# Reading a minibinder's interface, side chain by side chain

The surface this binder covers is built from loops, strands and one face of a helix, with charged side chains scattered among hydrophobic ones. It belongs to a nucleoside phosphorylase domain-containing protein from Rhodobacterales. All structures and binding effects here are computed predictions, not experimental findings.

Target sequence: MIELPDIRDIELKICWVIALAPEANPIIDLFDLRLFSNELDFPVYVNQENGHALVISGIGKTKAAAATTYLKTLLNVKKYVGWINLGIAGFHLEPVGRLFQVIKVHDTGSKRSYFPGVRLSKIVQHQTLYTVSQPETAYLDSVLFDMEASGFCEIAPMFSCNELVFVLKIVSDTPESPIGSISKKTITQLIHQNIEKLQKIIHTIEKLVSDEKKRLKIPEEVFQYFDKYHFTKSNRNKFIQTYKKWKSAFPNRKLENTLATGNSASKLISSLESELVSAIKEWKL

Starting binder: MEKKKEKLREILSKYKNRAYKSAEDPDELERLDMMFDHYETAIDLIETEEELKRFLRQFKKLI

Backbone model:
């Protein structure tokens, strides 16, 4: 049996969008990511065993946005996948090496703002970030400064839910430690210094990905009823299981044509079970 | 602005109370903590009508 590779079957958990190789190398090493192909327009690294993929975008919001779209399309990334922009950022206060989750991104050029992710407050402090078109040298605002996050935040929510889109930045420069003096080795060391905290963040994001994957397996027809009626976790699971059996038995039927209006979760479940019981009896006869 | 933000906090509080009442295990509670902490903090950080509009697109999925 001869089968051509189909990259659309790659099971991913997390996609990384990272501007520079020195920023990416600690992540590539941590997850044993391998270059996907030498022939690509953006460097792409993948490990199918752990479900991580990474693209190196280059500097700037345009390249970050382009690389995000490129990675999504190349690997056919699913809607439940987590997206992480990781990099360095300027900040007005020492020390260099502090890791922040960014919960507000503001683009100084477009004046657009984004509110990515969910708060990881047990693991990491948070900040507001301004995306700028030139390296920040004045540090006049009490926020982080980068050059990529707004482009990433404009695009990544098209490919996953906003709660699974994260921006993580490590302070690389301050007024006392300016950007012009930072080396590639120093950038890599700053990421490495935070690797244990990053692993905790990644573990939490992977749990959120797993939950979203389970949620998306719920058929739209069924999910609409969860918004309208109170379901316990037990009844929610039972309704999903009963629906799957019912849909298999009656593939052309719709719930709205079968279920009584305005009742309880238990009655909705019983209505589907009653149809299944009737079908089983007919089958035996 | 502040009137609109207070209305958002009221809506969020109602959904928070419902979500916590129906939560059945520690993993679900932890997820809810992160989500509501995020939205409560994000509401505080809204400064303009444009930011409010963009936040509302994100917030719509929650409700």
């Amino acid at each position: 049996m001869i089968e051509l590779p189909d990259i659309r079957d790659i099971e991913l958990k997390i996609c990384w969008v990272i501007a520079l190789a020195p920023e990416a190398n600690p992540i590539i090493d941590l997850f044993d990511l391998r270059l996907f192909s030498n022939e690509l327009d953006f460097p792409v690294y993948v490990n199918q065993e752990n479900g991580h993929a990474l693209v190196i975008s280059g500097i700037g919001k345009t390249k970050a946005a382009a690389a995000t779209t490129y990675l999504k399309t190349l690997l056919n990334v699913k809607k439940y996948v987590g997206w992480i922009n990781l990099g360095i950022a300027g900040f007005h206060l020492e020390p260099v090496g502090r890791l922040f989750q960014v919960i507000k991104v503001h683009d100084t050029g477009s004046k657009r703002s984004y509110f990515p992710g969910v708060r990881l407050s047990k693991i990491v402090q948070h900040q507001t970030l301004y995306t700028v078109s030139q390296p920040e040298t004045a540090y006049l605002d009490s926020v982080l400064f980068d050059m990529e996050a707004s482009g990433f935040c404009e695009i990544a929510p098209m490919f996953s839910c906003n709660e699974l889109v994260f921006v993580l930045k490590i302070v690389s420069d301050t007024p006392e430690s300016p950007i012009g003096s930072i080396s590639k080795k120093t950038i890599t060391q700053l990421i490495h210094q935070n690797i244990e905290k990053l692993q905790k963040i990644i573990h939490t994001i992977e749990k959120l990905v797993s939950d979203e994957k389970k949620r998306l397996k719920i058929p739209e027809e069924v999910f609409q009823y969860f918004d309208k009626y109170h379901f316990t976790k037990s009844n929610r699971n039972k309704f999903i299981q009963t629906y799957k059996k019912w849909k298999s038995a009656f593939p052309n039927r719709k719930l709205e044509n079968t279920l009584a209006t305005g009742n309880s979760a238990s009655k909705l479940i019983s209505s589907l079970e009653s149809e299944l019981v009737s079908a089983i009896k007919e089958w035996k006869l | 602005m502040e009137k609109k933000k207070e209305k958002l906090r009221e809506i969020l509080s109602k959904y928070k109370n419902r979500a916590y009442k129906s939560a059945e295990d520690p993993d679900e509670l932890e997820r809810l903590d992160m989500m509501f902490d995020h939205y409560e903090t994000a509401i505080d950080l809204i400064e303009t009508e444009e930011e409010l509009k963009r936040f509302l697109r994100q917030f719509k999925k929650l409700i």

The helical binder has 63 residues, so every higher residue number belongs to the target. Each step modifies the best design so far and is judged against it.

## Step 1

What is your verdict on p.Ala42Gln/p.Gln58Asn: a help, a hindrance, or neither?

Prediction: a major hindrance. In helix 2, Gln42 keeps alanine's contact with target Phe115 and adds a hydrogen bond to its backbone. In helix 3, the shorter Asn58 loses glutamine's bond to that backbone. The binder shifts, and its Met34 and His38 also lose backbone hydrogen bonds, which may outweigh the new one.

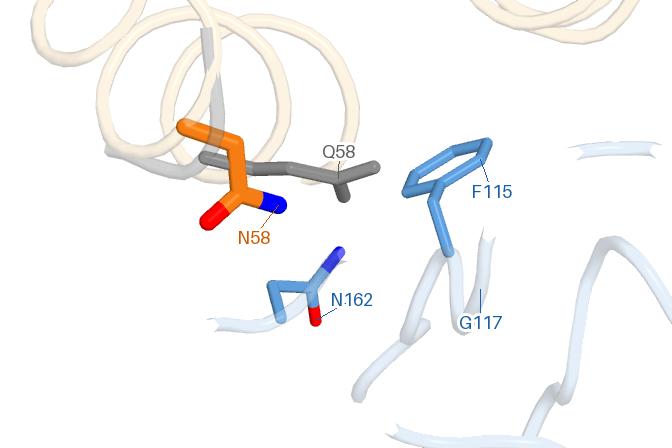
Position 58 in p.Gln58Asn near Phe115, Gly117 and Asn162, with the old side chain gray, the new one orange and target residues blue. In every panel, a dashed line is a polar contact in that particular model; the description keeps to bonds found in a majority of the models.

## Step 2

How does p.Ala42Leu/p.Leu45Val affect complex formation?

Prediction: it is disfavoured. Leu42 reaches target Ile103 as well as Phe115, but the shorter Val45 gives up Ile103, keeping only Lys104. Further along helix 2, Met34 loses Arg119 and Thr204. We cannot tell which substitution is responsible.

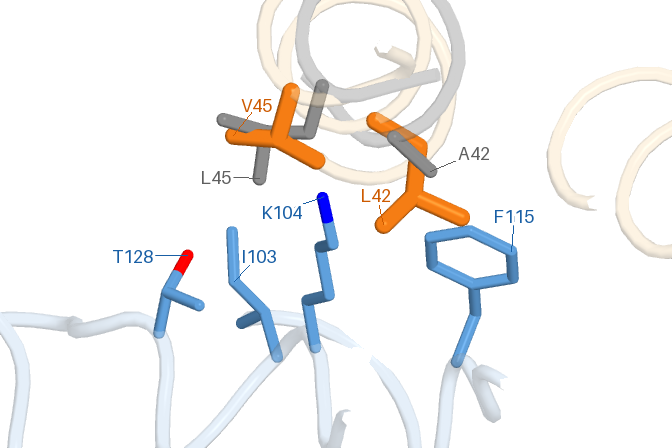
The p.Ala42Leu/p.Leu45Val substitutions with target Ile103, Lys104 and Phe115.

## Step 3

Is p.Ile46Leu/p.Glu51Arg a gain-of-affinity change?

Prediction: no, affinity falls sharply, and no reliable bound arrangement emerges. Originally, loop residue Ile46 rests on target Phe115, while Glu51 in helix 3 forms a salt bridge with Lys104 and a hydrogen bond with Ser113. Placing positive arginine beside that lysine is a plausible cause.

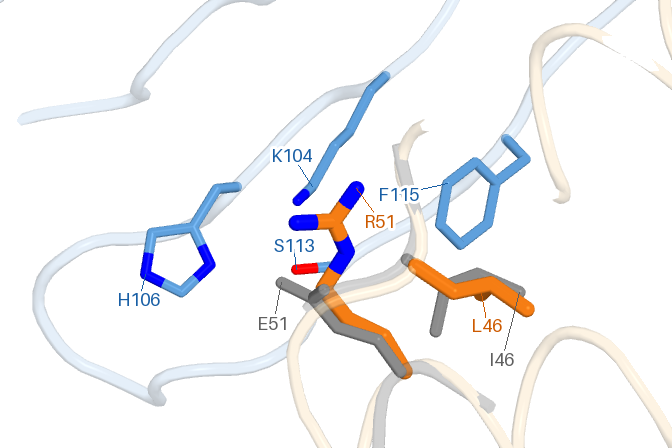
The p.Ile46Leu/p.Glu51Arg variant laid onto the earlier pose, with target Lys104, Ser113 and Phe115.

## Step 4

Which label fits p.Ala42Tyr/p.Arg54Lys: beneficial, detrimental, or neutral?

Prediction: roughly neutral. Tyr42 lies against target Phe115 as alanine does, so a large residue can fit here. Lys54 drops arginine's close approach to the like-charged Arg112, but only grazes residues 113 to 115, and binder Phe55 loses Phe115. Gains and losses may cancel, and neither substitution is kept.

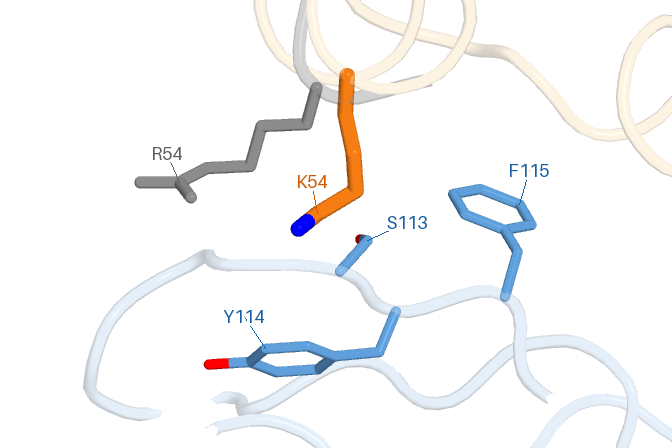
Position 54 in p.Arg54Lys near target Ser113, Tyr114 and Phe115, with the old binder laid onto the new pose.

## Step 5

Would p.His38Asp/p.Arg54Tyr be a step backward?

Prediction: yes, binding worsens greatly. His38, in helix 2, lies along the target loop and hydrogen-bonds to the backbone of Phe115 and Gly117. Aspartate trades those bonds for a salt bridge and a backbone bond with Arg119. Tyr54 finds Tyr114 and Phe115, but the binder shifts and Glu30 loses Lys207. The new contacts apparently cannot replace the old.

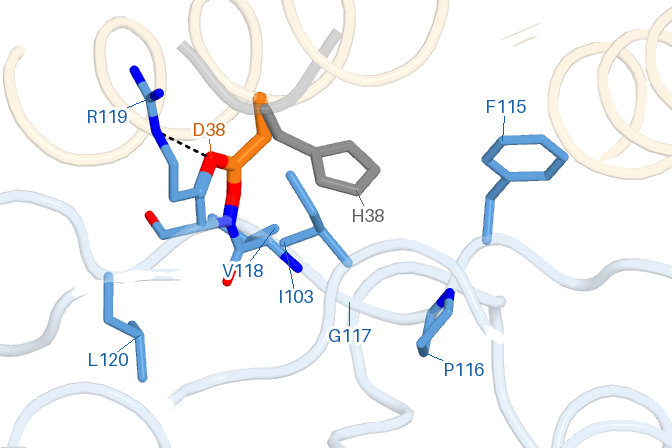
The p.His38Asp substitution beside the target stretch from Phe115 to Leu120.

## Step 6

If we introduce p.Gln58Asn/p.Lys61Trp, does binding go down?

Prediction: no, it holds about steady. Asn58 again loses the bond to target Phe115 while staying against Asn162, and neither residue at 61 makes a lasting contact. That bond seems dispensable, which casts suspicion on Gln42, or the combination, in step 1. The pair is not retained.

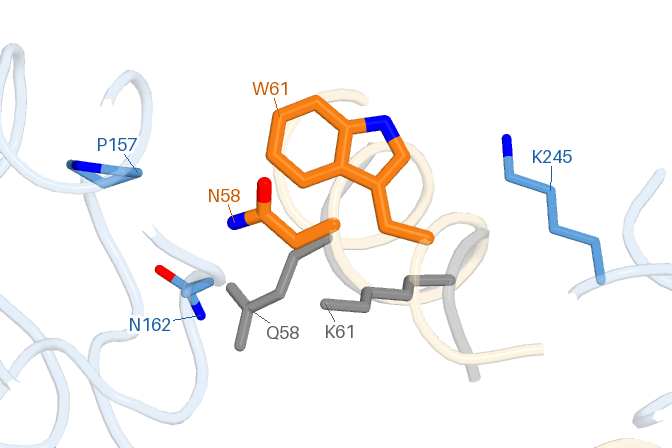
The p.Gln58Asn/p.Lys61Trp substitutions with target Pro157, Asn162 and Lys245, the old binder laid onto the new pose.

## Step 7

Does p.Asp25Leu/p.Glu30Leu help, hinder, or do neither?

Prediction: it hinders. Loop position 25 has no stable target contact before or after. Glu30, in helix 2, pairs with Lys207 on the target helix, whereas uncharged leucine finds no partner. The missing salt bridge is the likeliest explanation.

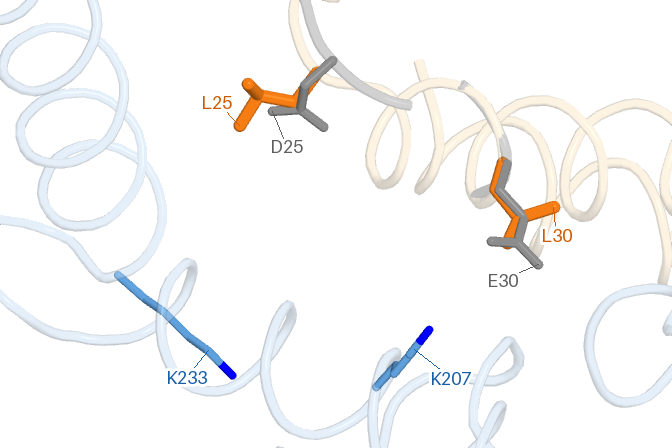
The p.Asp25Leu/p.Glu30Leu substitutions with target Lys207 and Lys233.

## Step 8

What do you expect from p.Glu51Lys/p.Phe55Leu for complex formation?

Prediction: it is strongly disfavoured, with no dependable placement of the binder. The pair reverses the charge facing target Lys104 and removes an aromatic ring that rests on Phe115. The echo of step 3 points toward position 51, though neither step isolates it.

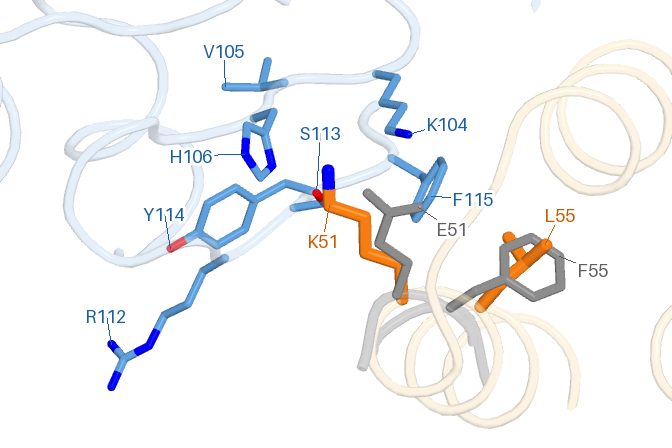
The p.Glu51Lys/p.Phe55Leu variant laid onto the earlier pose, with target Lys104, Ser113 and Phe115.

## Step 9

Does p.Arg54Val/p.Leu62Val bring a gain of affinity?

Prediction: yes, affinity improves. Val54 replaces a positive charge near target Arg112 with a compact hydrophobic group against Phe115, although Phe55 loses its hold on that ring. Val62 just brushes Glu163, where leucine has no steady contact. Less repulsion and new packing probably help. Both substitutions are carried forward.

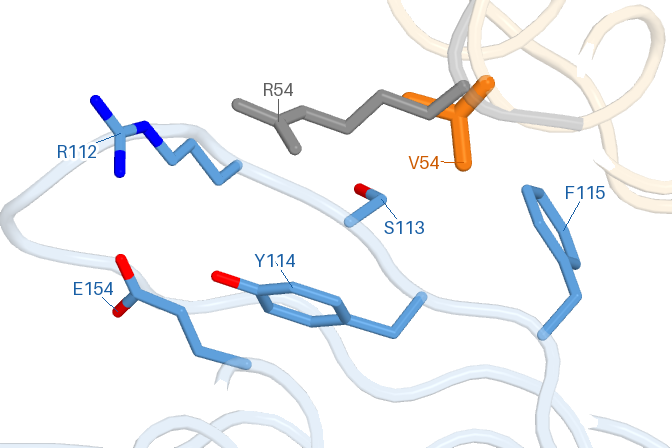
The p.Arg54Val substitution with target Arg112, Tyr114 and Phe115.

## Step 10

Is p.Arg31Gly/p.Val54Ala beneficial, detrimental, or neutral?

Prediction: detrimental. Arg31 leans on target Leu208 and Val54 on Phe115, and their smaller replacements scarcely reach either. Both losses of packing could matter, and glycine may also loosen helix 2.

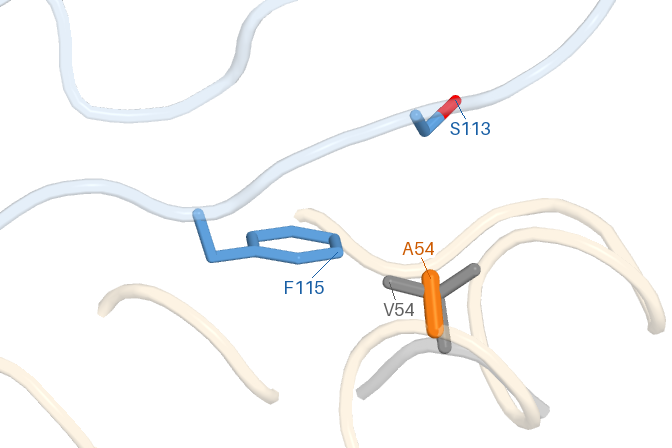
The p.Val54Ala substitution with target Ser113 and Phe115.

## Step 11

Would p.Leu45Ala/p.Glu51Phe set the binder back?

Prediction: yes, binding is far worse, and the binder has no convincing position on the target. Alanine removes most of the side chain that covers Ile103 and Lys104, while phenylalanine can form neither of Glu51's polar interactions. Stripping both from around Lys104 may be too much.

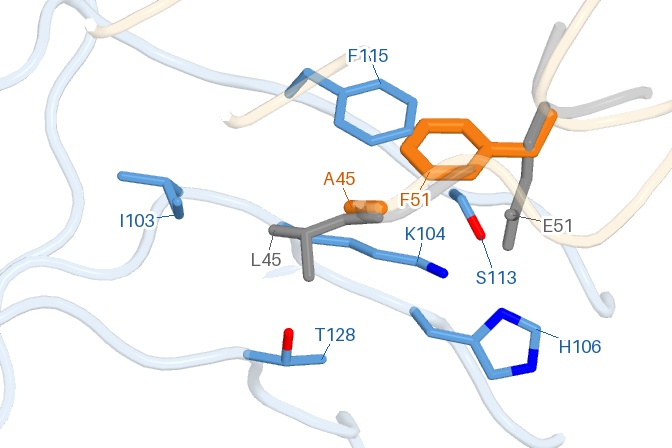
The p.Leu45Ala/p.Glu51Phe variant laid onto the earlier pose, with target Ile103, Lys104 and Ser113.

## Step 12

With p.Asp27Gln/p.Met34Glu, does binding drop?

Prediction: yes, steeply. Met34 nestles among target Val118, Arg119, Thr204 and Leu208. Glutamate abandons this largely greasy patch and hydrogen-bonds to Ser121 instead, plausibly because burying a charge is costly. Neutral Gln27 loses the salt bridge to Lys207, and Glu30 loses its own too.

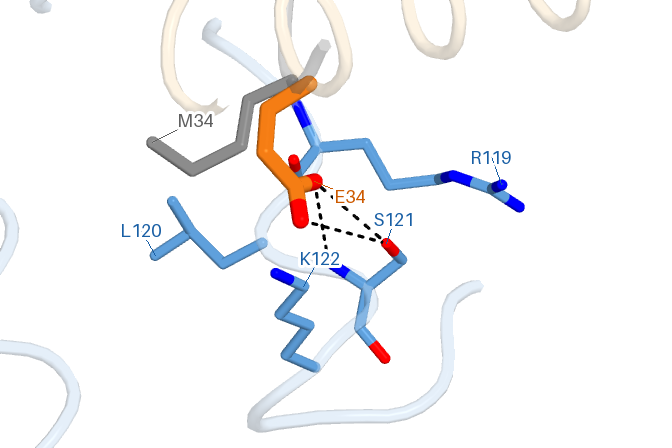
Position 34 in p.Met34Glu near target Arg119, Ser121 and Lys122, with the old binder laid onto the new pose.

## Step 13

And your verdict on p.Arg31Met/p.Leu45Tyr: help, hindrance, or neither?

Prediction: a hindrance. Met31 keeps target Leu208 and adds Asp211. Tyr45 keeps leucine's contacts and extends to residues 126 to 128, making new hydrogen bonds. These gains do not explain the result, but Met34's loss of Arg119 and Asp27's loss of Lys207 might.

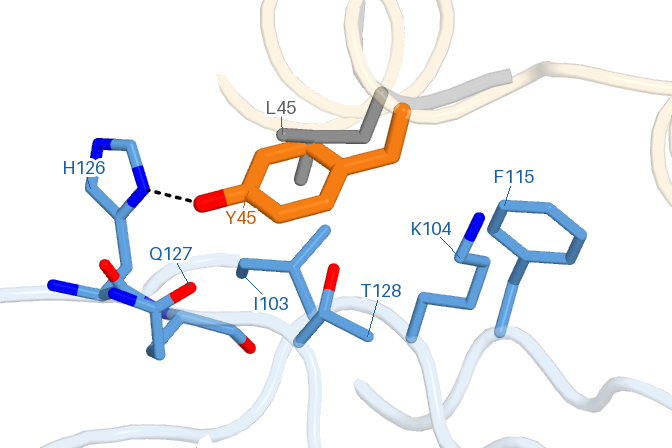
Position 45 in p.Leu45Tyr near target Ile103, Lys104 and His126, with the old binder laid onto the new pose.

## Step 14

What happens to complex formation with p.Met34Glu/p.Val62Ser?

Prediction: it is heavily disfavoured. Ser62 skims target Glu163 much as valine does. Glu34 barely reaches the patch methionine fills, and both salt bridges to Lys207 vanish even with Asp27 present. Together with step 12, this implicates the substitution at 34.

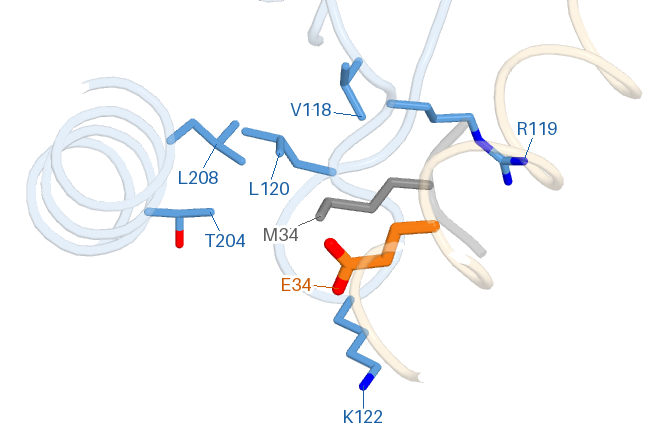
The p.Met34Glu substitution with target Val118, Arg119, Thr204 and Leu208.

## Step 15

Is p.Thr41Leu/p.Phe55Val a gain-of-affinity pair?

Prediction: yes, affinity rises. In helix 2, Leu41 keeps threonine's contacts with target Ile103 and His126, and exchanges a hydrogen bond to Arg119 for packing against it. Val55 touches Phe115, which Phe55 no longer does steadily, and Met34 gains Leu120. A better hydrophobic fit is a reasonable inference. Both substitutions are carried forward.

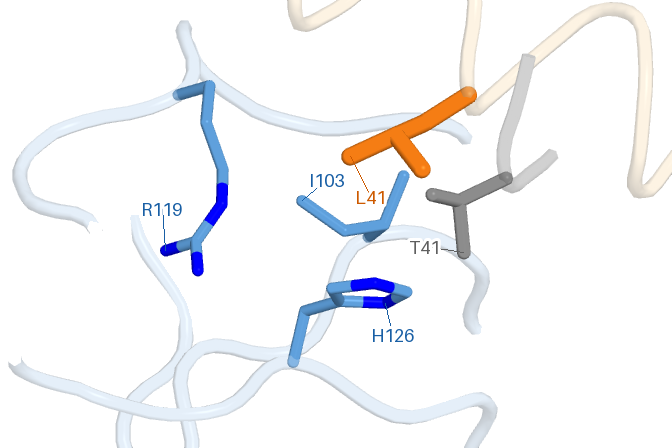
The p.Thr41Leu substitution with target Ile103, Arg119 and His126.

## Step 16

How would you label p.Met35Arg/p.Ala42Gln: beneficial, detrimental, or neutral?

Prediction: detrimental. Met35 only grazes target Val118, whereas Arg35 forms a salt bridge with Glu163, and Gln42 stays against Phe115. New contacts appear near the target's C-terminus, but Glu30 loses Lys207 and Arg31 loses Leu208 and Asp211. Weaker contact with the target helix may be the cost.

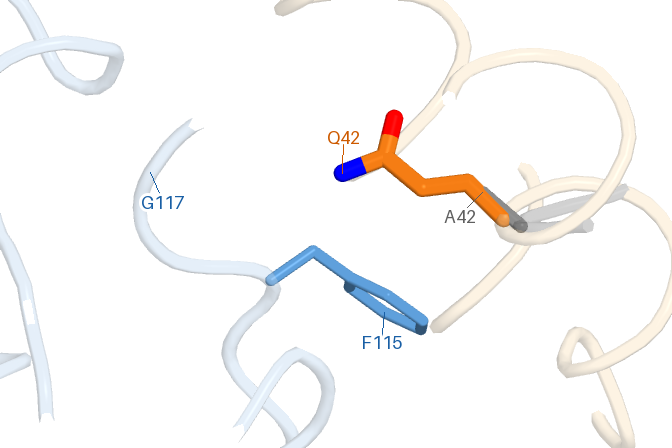
Position 42 in p.Ala42Gln near target Phe115 and Gly117, with the old binder laid onto the new pose.

## What this target wants

The best design overall comes from step 15 and carries p.Thr41Leu/p.Arg54Val/p.Phe55Val/p.Leu62Val. It is predicted to bind far better than the start, with a confidently modelled interface.

Final binder: MEKKKEKLREILSKYKNRAYKSAEDPDELERLDMMFDHYELAIDLIETEEELKVVLRQFKKVI

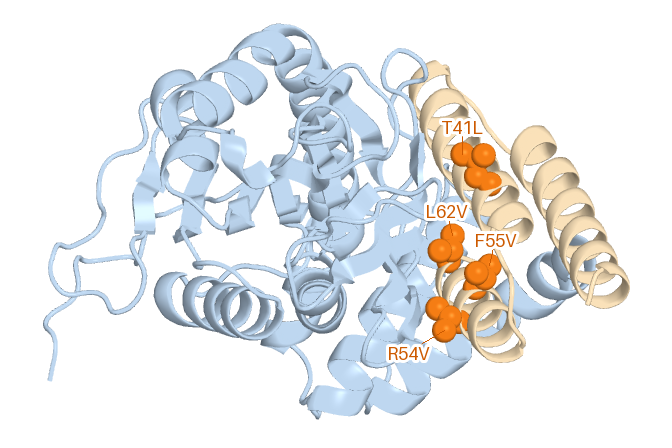
The final complex, with the target pale blue, the binder pale orange and side chains that differ from the start as orange spheres.

The predictions favour hydrophobic coverage of the target's loops: methionine at binder position 34 between Val118 and Leu208, leucines at 41 and 45 over Ile103, and compact valines at 54 and 55 against Phe115. Alanine suffices at 42. Around this core, they favour His38 bonding to the loop backbone, Arg31 against Leu208 and Asp211, and acidic partners for the lysines: Glu51 for Lys104 and Glu30 for Lys207.

They disfavour variants that replace Glu51, put an acid at 34 or 38, or trim away packing at 31, 45 or 54. Because substitutions come in pairs, each individual preference is an inference. Above all, the predictions warn against buying a new hydrogen bond or salt bridge at the expense of the contacts around Met34 and His38.